# Changing a minibinder against a DUF1905 domain-containing protein

The target is a DUF1905 domain-containing protein.

Target sequence: MSETFRATLVREDGVGTWTYLTVPPGVAARLGTAARIPVVAEVEGVSFTSSVMTGPEQSRYLVVNRSVRDQAGVTDGDTVSVRLRVDTAERRVEAPGDLTEALAAAPTARETYEALSYSRQKEYVTWIEAAKRPETRQRRLAKALDLLAEGRTLKG

Starting binder: MSTYEKMAEALEVYRKTRDVEEFRRRFRKALRELEDEVGDLAEAEYTFPFQFNFLLGEYKDEIVEILLKSGLLKEEEKDNPQIVYERLRELVQ

Predicted starting complex, target first:
Amino acid sequence: MSETFRATLVREDGVGTWTYLTVPPGVAARLGTAARIPVVAEVEGVSFTSSVMTGPEQSRYLVVNRSVRDQAGVTDGDTVSVRLRVDTAERRVEAPGDLTEALAAAPTARETYEALSYSRQKEYVTWIEAAKRPETRQRRLAKALDLLAEGRTLKG
Amino acid sequence: MSTYEKMAEALEVYRKTRDVEEFRRRFRKALRELEDEVGDLAEAEYTFPFQFNFLLGEYKDEIVEILLKSGLLKEEEKDNPQIVYERLRELVQ
């Protein structure tokens, strides 16, 4: 189920320099109803993964980075052919063995952890793995299990 | 309501209340929701700066006022989007 359309690349300067295109509302609606729709996109034959996001006035947009623009031979001001399909690929944070074992022994904490977004899982893993001393790592692991059992993320 | 709209709402509320701490709480909550929505901190790192450009286009006066009142921005820095962005991130993290 892919959608095709033509769109004009627009440059936005400010914090960084960005090039994006607007996804027609009808196209975006057929892809899904979420405020963020992960997609596999193709611009002038160059494929990449990204997301259709929501901006001002319910606009739907797709950022097209420099690498894609260079490969496709396009620049801002150009009208380009775009193909989008929903990206259903799942990503999982690889948890270290001690966290995996502890979660297996703590079903409530495991359920919370498995329901977290990739970002929130990575926060826990990164924090635990950043501990240099075994004692600190064990304290962080224990704290993580406590927070997860309470249905919480690391930062709140 | 999208996370962009929730960030904009925090600035609209500030426009009415002039309460920096309420802005900080609302904006931080919206930003954390964006991070959860994108599902990948790397994607969040480029998504927020881009959306911030839209926010700055509509709410520059409010953002600058908040940062000046918080002591995080100097008057001579107010027209530098990168500095304003970095100071807002500091305020709301």

All structures and binding outcomes here come from computer prediction, not laboratory measurement.

## Variant 1

Q: Would Y4V, D36Y and Y85P make predicted binding better or worse than in the starting binder?

A: Far worse, with no reliable placement on the target. Originally, Tyr4 rests on target Gly55 and Pro56, Asp36 forms a salt bridge with target Arg120, and Tyr85 touches target Val15. Lost packing, lost charge or a proline distorting helix 4 could each contribute.

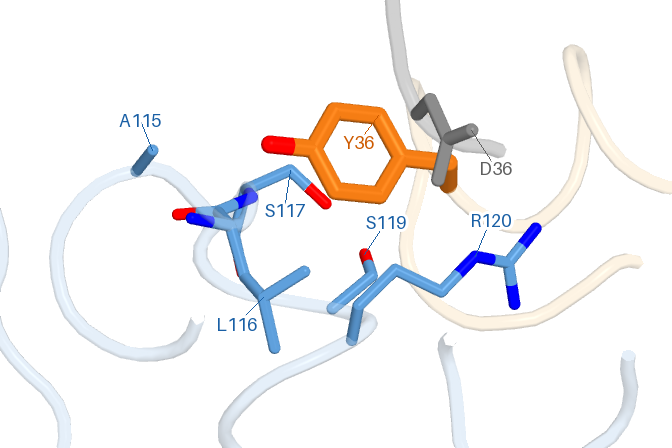
D36Y on the earlier pose near target Ser117 and Arg120, with the old side chain gray, the new one orange and target residues blue. Dashes in these pictures mark polar contacts in a single prediction; a bond that most other predictions lack is treated as absent in the text.

## Variant 2

Q: What's the binding verdict on S2W, F50Y and Q51T?

A: Unfavorable: much weaker predicted binding, and an uncertain pose. Binder Phe50 nestles against target Trp18, Tyr20, Tyr61 and Val63, a largely nonpolar patch where an added hydroxyl may fit poorly. Threonine may fall short of Gln51's hydrogen bond to target Tyr61, and Trp2 may crowd target Thr54.

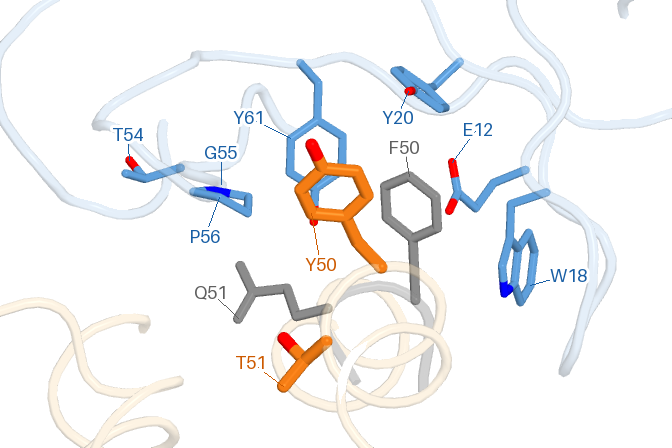
F50Y and Q51T with target Trp18, Tyr20 and Tyr61.

## Variant 3

Q: Could R32M, E37N and V38K weaken the modelled interaction?

A: Yes, it is predicted to weaken. In helix 2, Arg32 contacts target Arg120, Thr153 and Lys155, while Glu37 and Val38 hold target Arg36. No replacement keeps a stable contact, and binder Glu35 loses its salt bridge too. Removing an acid and adding lysine beside an arginine may be electrostatically costly.

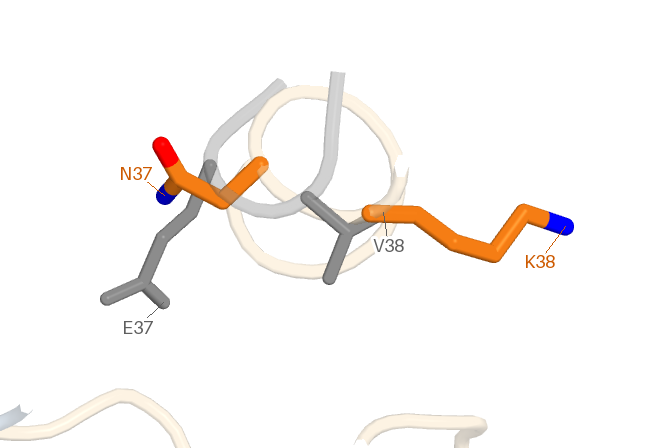
V38K and E37N, with the old binder laid onto the new pose.

## Variant 4

Q: Would D36Y with D40Q be expected to bind better or worse than the current lead?

A: Far worse, and no dependable complex emerges. Binder Asp36 and Asp40 form salt bridges with target Arg120 and Arg91, respectively. Neutral replacements cannot offer that charge pairing, which may explain the loss.

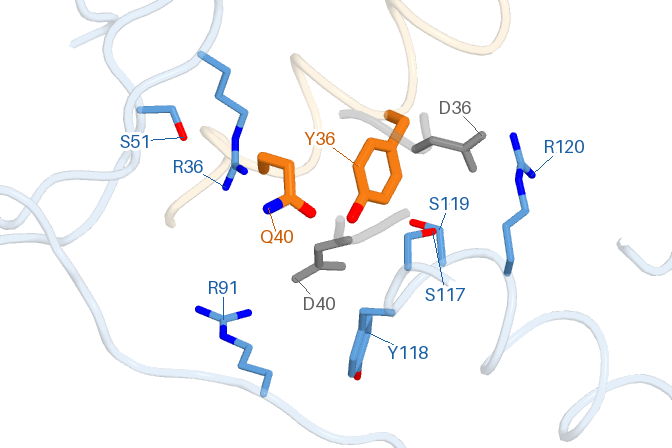
D40Q and D36Y on the earlier pose, with target Arg91 and Arg120.

## Variant 5

Q: What's the verdict on E35V, E37W, G39L and Q51N?

A: Unfavorable: computed binding is far weaker and the pose unresolved. Glu35 and Glu37 normally meet target Arg120 and Arg36, so two acids disappear beside positive charges. Leucine may also strain the binder's Gly39 loop, and Asn51 may not reach target Tyr61.

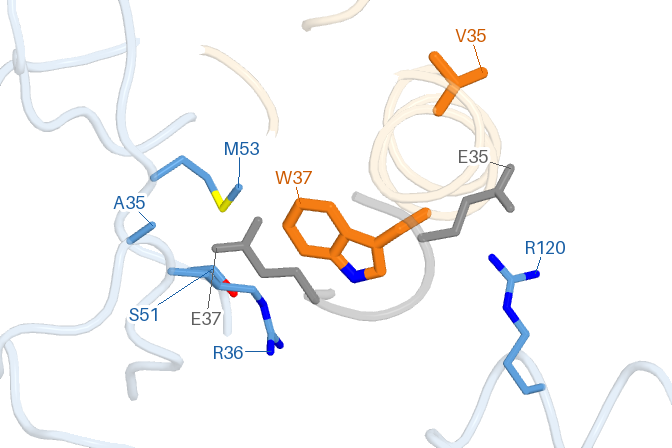
E37W and E35V on the earlier pose, with target Arg36 and Arg120.

## Variant 6

Q: Could S2T, R32N and F50V weaken the modelled interaction?

A: Unlikely; it is predicted to strengthen, and this becomes the current lead. Thr2 touches target Ala35 as well as Thr54. Asn32 has no lasting contact but removes a positive charge near target Arg120. Val50 keeps only target Trp18 and Tyr61, while binder Tyr46 gains target Val63 and a hydrogen bond to Ser50, and binder Phe54 gains target Tyr20. Reduced repulsion or this repacking could be responsible.

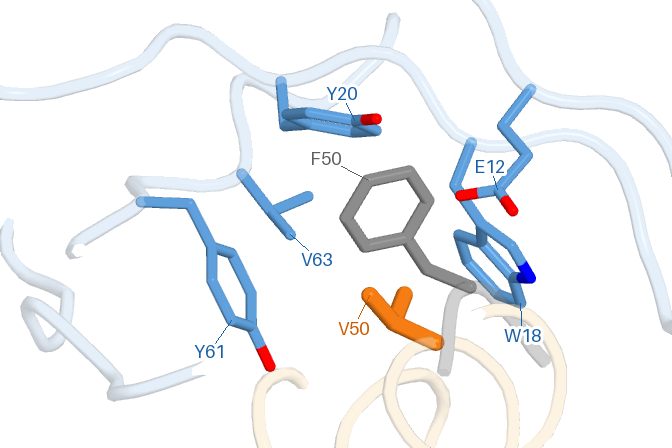
F50V with target Trp18, Tyr20, Tyr61 and Val63.

## Variant 7

Q: Would Y4N, E37Y and E43Y make predicted binding better or worse than in the current lead?

A: Far worse, without a credible pose. Binder Glu43 pairs with target Arg36 and hydrogen-bonds to target Ser51; tyrosine cannot supply that salt bridge. Tyr37 removes another nearby acid, and Asn4 offers target Pro56 no aromatic face.

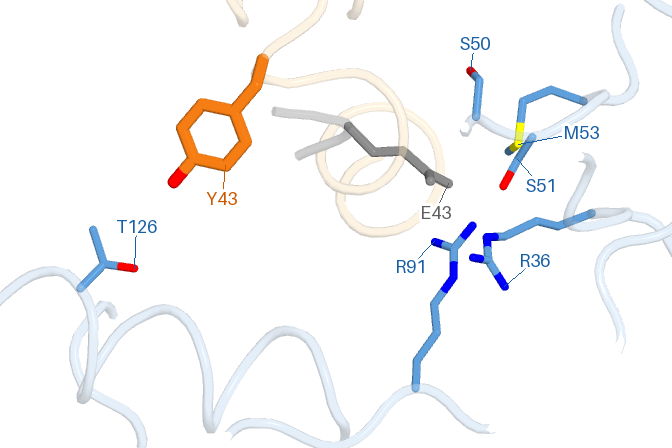
E43Y on the earlier pose, with target Arg36 and Ser51.

## Variant 8

Q: What's the binding verdict on T2S and V38T?

A: Favorable: stronger predicted binding, so both changes carry forward. Ser2 keeps target Thr54 but loses Ala35, and Thr38 only grazes target Ser119. Binder Asp36 gains a backbone hydrogen bond to that serine, while some helix 3 packing disappears. These mixed shifts do not clearly explain the gain.

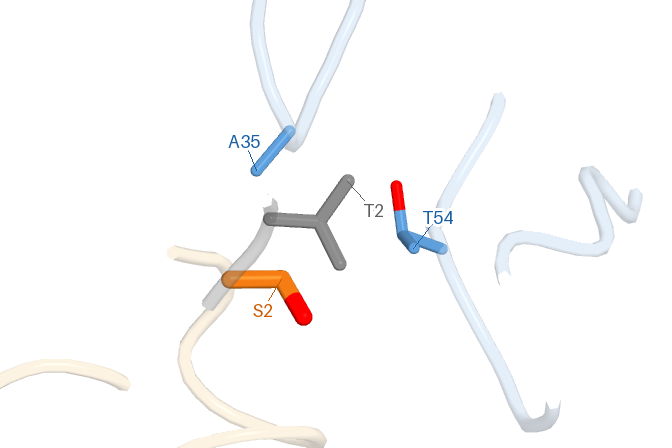
T2S with target Ala35 and Thr54.

## Variant 9

Q: Could D36E, E43P and N53D weaken the modelled interaction?

A: Yes, it is predicted to weaken sharply, leaving the pose uncertain. Pro43 removes the salt bridge to target Arg36 and may distort helix 3. Asn53 hydrogen-bonds to the backbone of target Val15, and aspartate lacks its donor group. Glu36 keeps the charge facing target Arg120 but alters its reach.

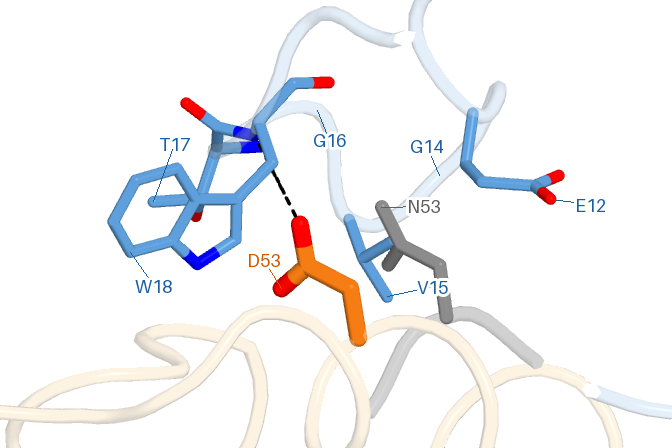
N53D with target Glu12, Gly14 and Val15.

## Variant 10

Q: Would the D36L, N53I and F54Y variant be expected to bind better or worse than the current lead?

A: Far worse, with no reliable placement. Leu36 cannot pair with target Arg120, and the Ile53 side chain cannot hydrogen-bond to target Val15. Binder Phe54 lies against target Glu12, Tyr20, Pro56 and Tyr61, where a hydroxyl may be hard to accommodate.

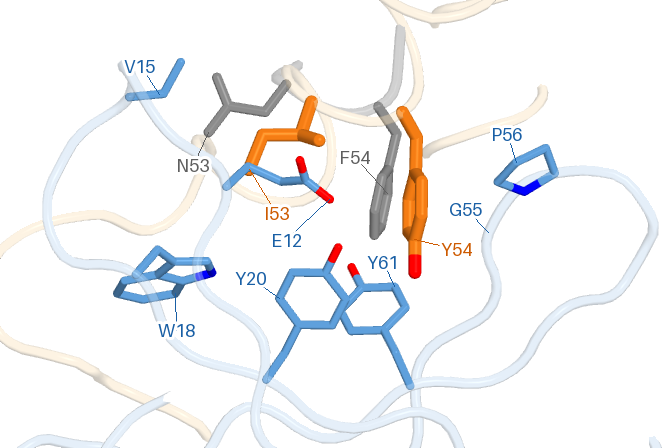
F54Y and N53I with target Val15, Tyr20, Pro56 and Tyr61.

## Variant 11

Q: What's the verdict on P49M, N53M and Q82W?

A: Unfavorable: much weaker computed binding and no settled pose. In the current lead, Pro49 touches target Trp18, Asn53 bonds to target Val15, and Gln82 brushes that valine. Larger nonpolar side chains may crowd this region while sacrificing the hydrogen bond.

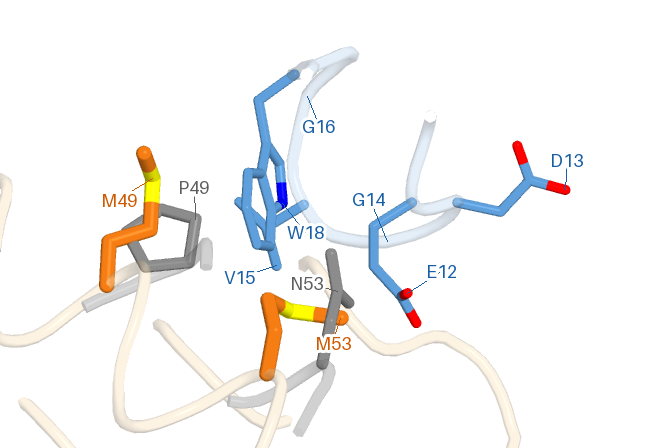
N53M and P49M with target Gly14, Val15 and Trp18.

## Variant 12

Q: Could Y4R, D36F and F54W weaken the modelled interaction?

A: Yes, a large loss is predicted, with no trustworthy pose. Tyr4 and Phe54 both lean on target Pro56, and aromatic faces suit proline rings. Arginine removes one face, and tryptophan may be too large for the other site. Phe36 also forfeits the salt bridge to target Arg120.

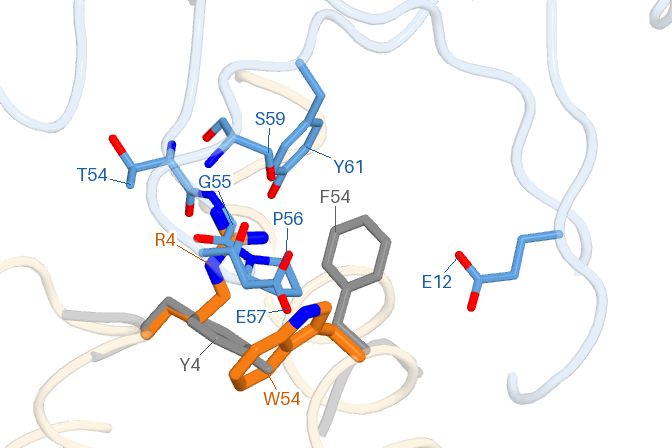
F54W and Y4R on the earlier pose, with target Pro56 and Tyr61.

## Variant 13

Q: Would V50I, Q51V and N53F make predicted binding better or worse than in the current lead?

A: Far worse, and the placement is uncertain. Ile50 is a modest enlargement beside target Trp18. However, Gln51 hydrogen-bonds to target Thr54 and Tyr61, and Asn53 to target Val15. Nonpolar side chains cannot replace these bonds, a plausible cost.

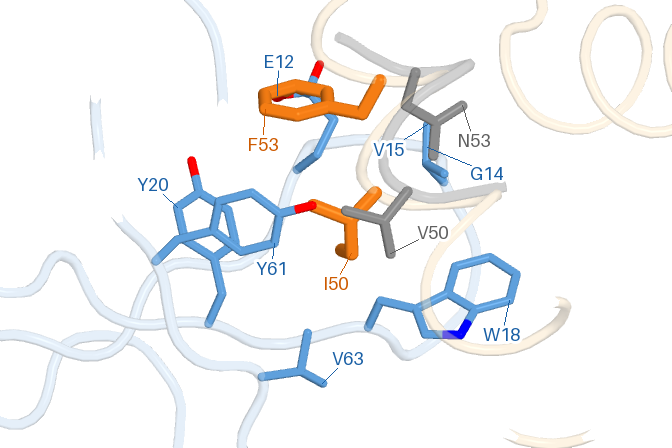
N53F and V50I with target Val15, Trp18 and Tyr61.

## Variant 14

Q: What's the binding verdict on R18K, Y46R, P49R and V50F?

A: Favorable: stronger predicted binding, making this the current lead. Restored Phe50 adds target Glu12, Tyr20 and Val63 to valine's contacts. Arg49 reaches target Val15 as well as Trp18, whereas Arg46 gives up most of tyrosine's contacts and position 18 stays unengaged. Fuller packing may help, though valine at 50 also belongs to an earlier improvement, so the better size may depend on its neighbors.

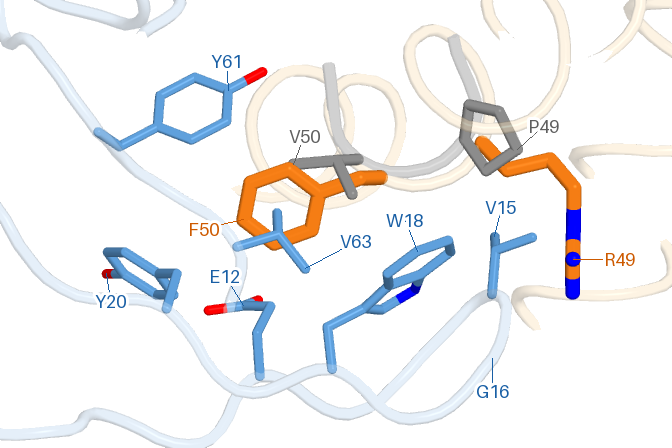
V50F and P49R with target Val15, Trp18, Tyr20 and Val63.

## Variant 15

Q: Could Y4Q and R46P weaken the modelled interaction?

A: Yes, predicted binding falls steeply, with no convincing pose. Gln4 removes the ring lying on target Gly55 and Pro56. Arg46 only skims target Trp18, so any harm from proline more likely comes from disturbing helix 3.

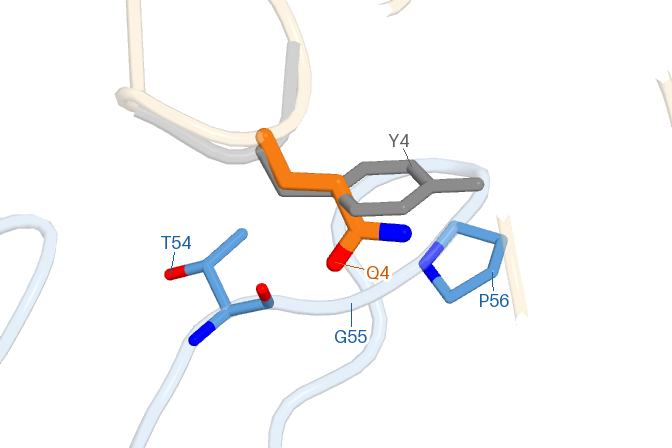
Y4Q with target Thr54, Gly55 and Pro56.

## Variant 16

Q: Would the L41K, A44S and G57K variant be expected to bind better or worse than the current lead?

A: Better, and all three changes are kept. Binder positions 41 and 44 make no persistent contact before or after, but Lys57 forms a new salt bridge with target Glu12. That pairing plausibly outweighs some lost packing by binder Asn53 and Phe54, although it is not tested alone.

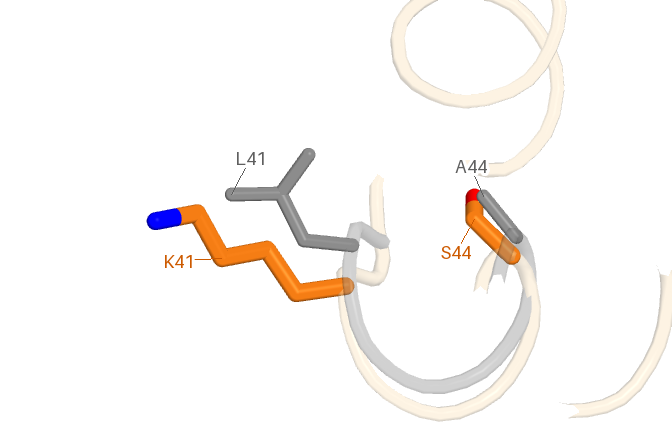
L41K and A44S in the binder.

## Variant 17

Q: What's the verdict on S2W, Y4I and E5T?

A: Unfavorable: far weaker predicted binding. Trp2 touches target Ala35 instead of Thr54, Ile4 keeps target Gly55 but loses Pro56, and the shorter Thr5 loses the hydrogen bond to target Gln58. Together they appear to loosen the binder's N-terminal hold.

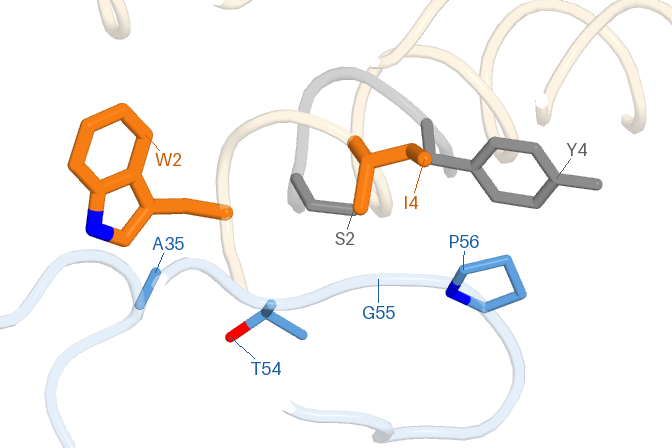
S2W and Y4I with target Ala35, Thr54, Gly55 and Pro56.

## What the target wants

Variant 16 is the best overall, with a confidently modelled interface and far better predicted binding than the start. It carries R18K, R32N, V38T, L41K, A44S, Y46R, P49R and G57K.

Final binder: MSTYEKMAEALEVYRKTKDVEEFRRRFRKALNELEDETGDKAESERTFRFQFNFLLKEYKDEIVEILLKSGLLKEEEKDNPQIVYERLRELVQ

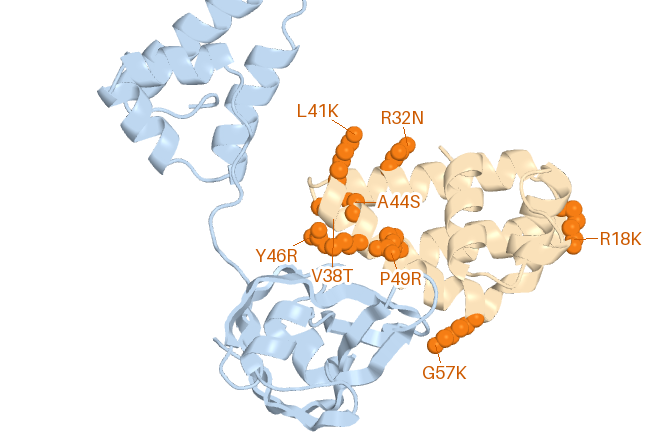
The final complex, with the target pale blue, the binder pale orange and side chains that differ from the start as orange spheres.

The predictions favor an interface built on binder helix 3. It has hydrophobic side chains at 50 and 54, both phenylalanine in the best design, covering target Trp18, Tyr20, Pro56, Tyr61 and Val63. The amides Gln51 and Asn53 supply hydrogen bonds, and Arg49 lies along target Val15 and Trp18. Complementary charges flank this core: Glu43 for target Arg36 and Lys57 for target Glu12.

Near the N-terminus, they favor serine or threonine at 2, aromatic Tyr4 and Glu5. Asp36 is worth keeping, since every variant replacing it fares far worse, although it is not among the final contacts.

They disfavor new helical prolines, tryptophan at 2, larger rings at 54, replacing the two amides and stripping acids from beside target arginines. Because every variant combines changes, each single-position preference remains an inference.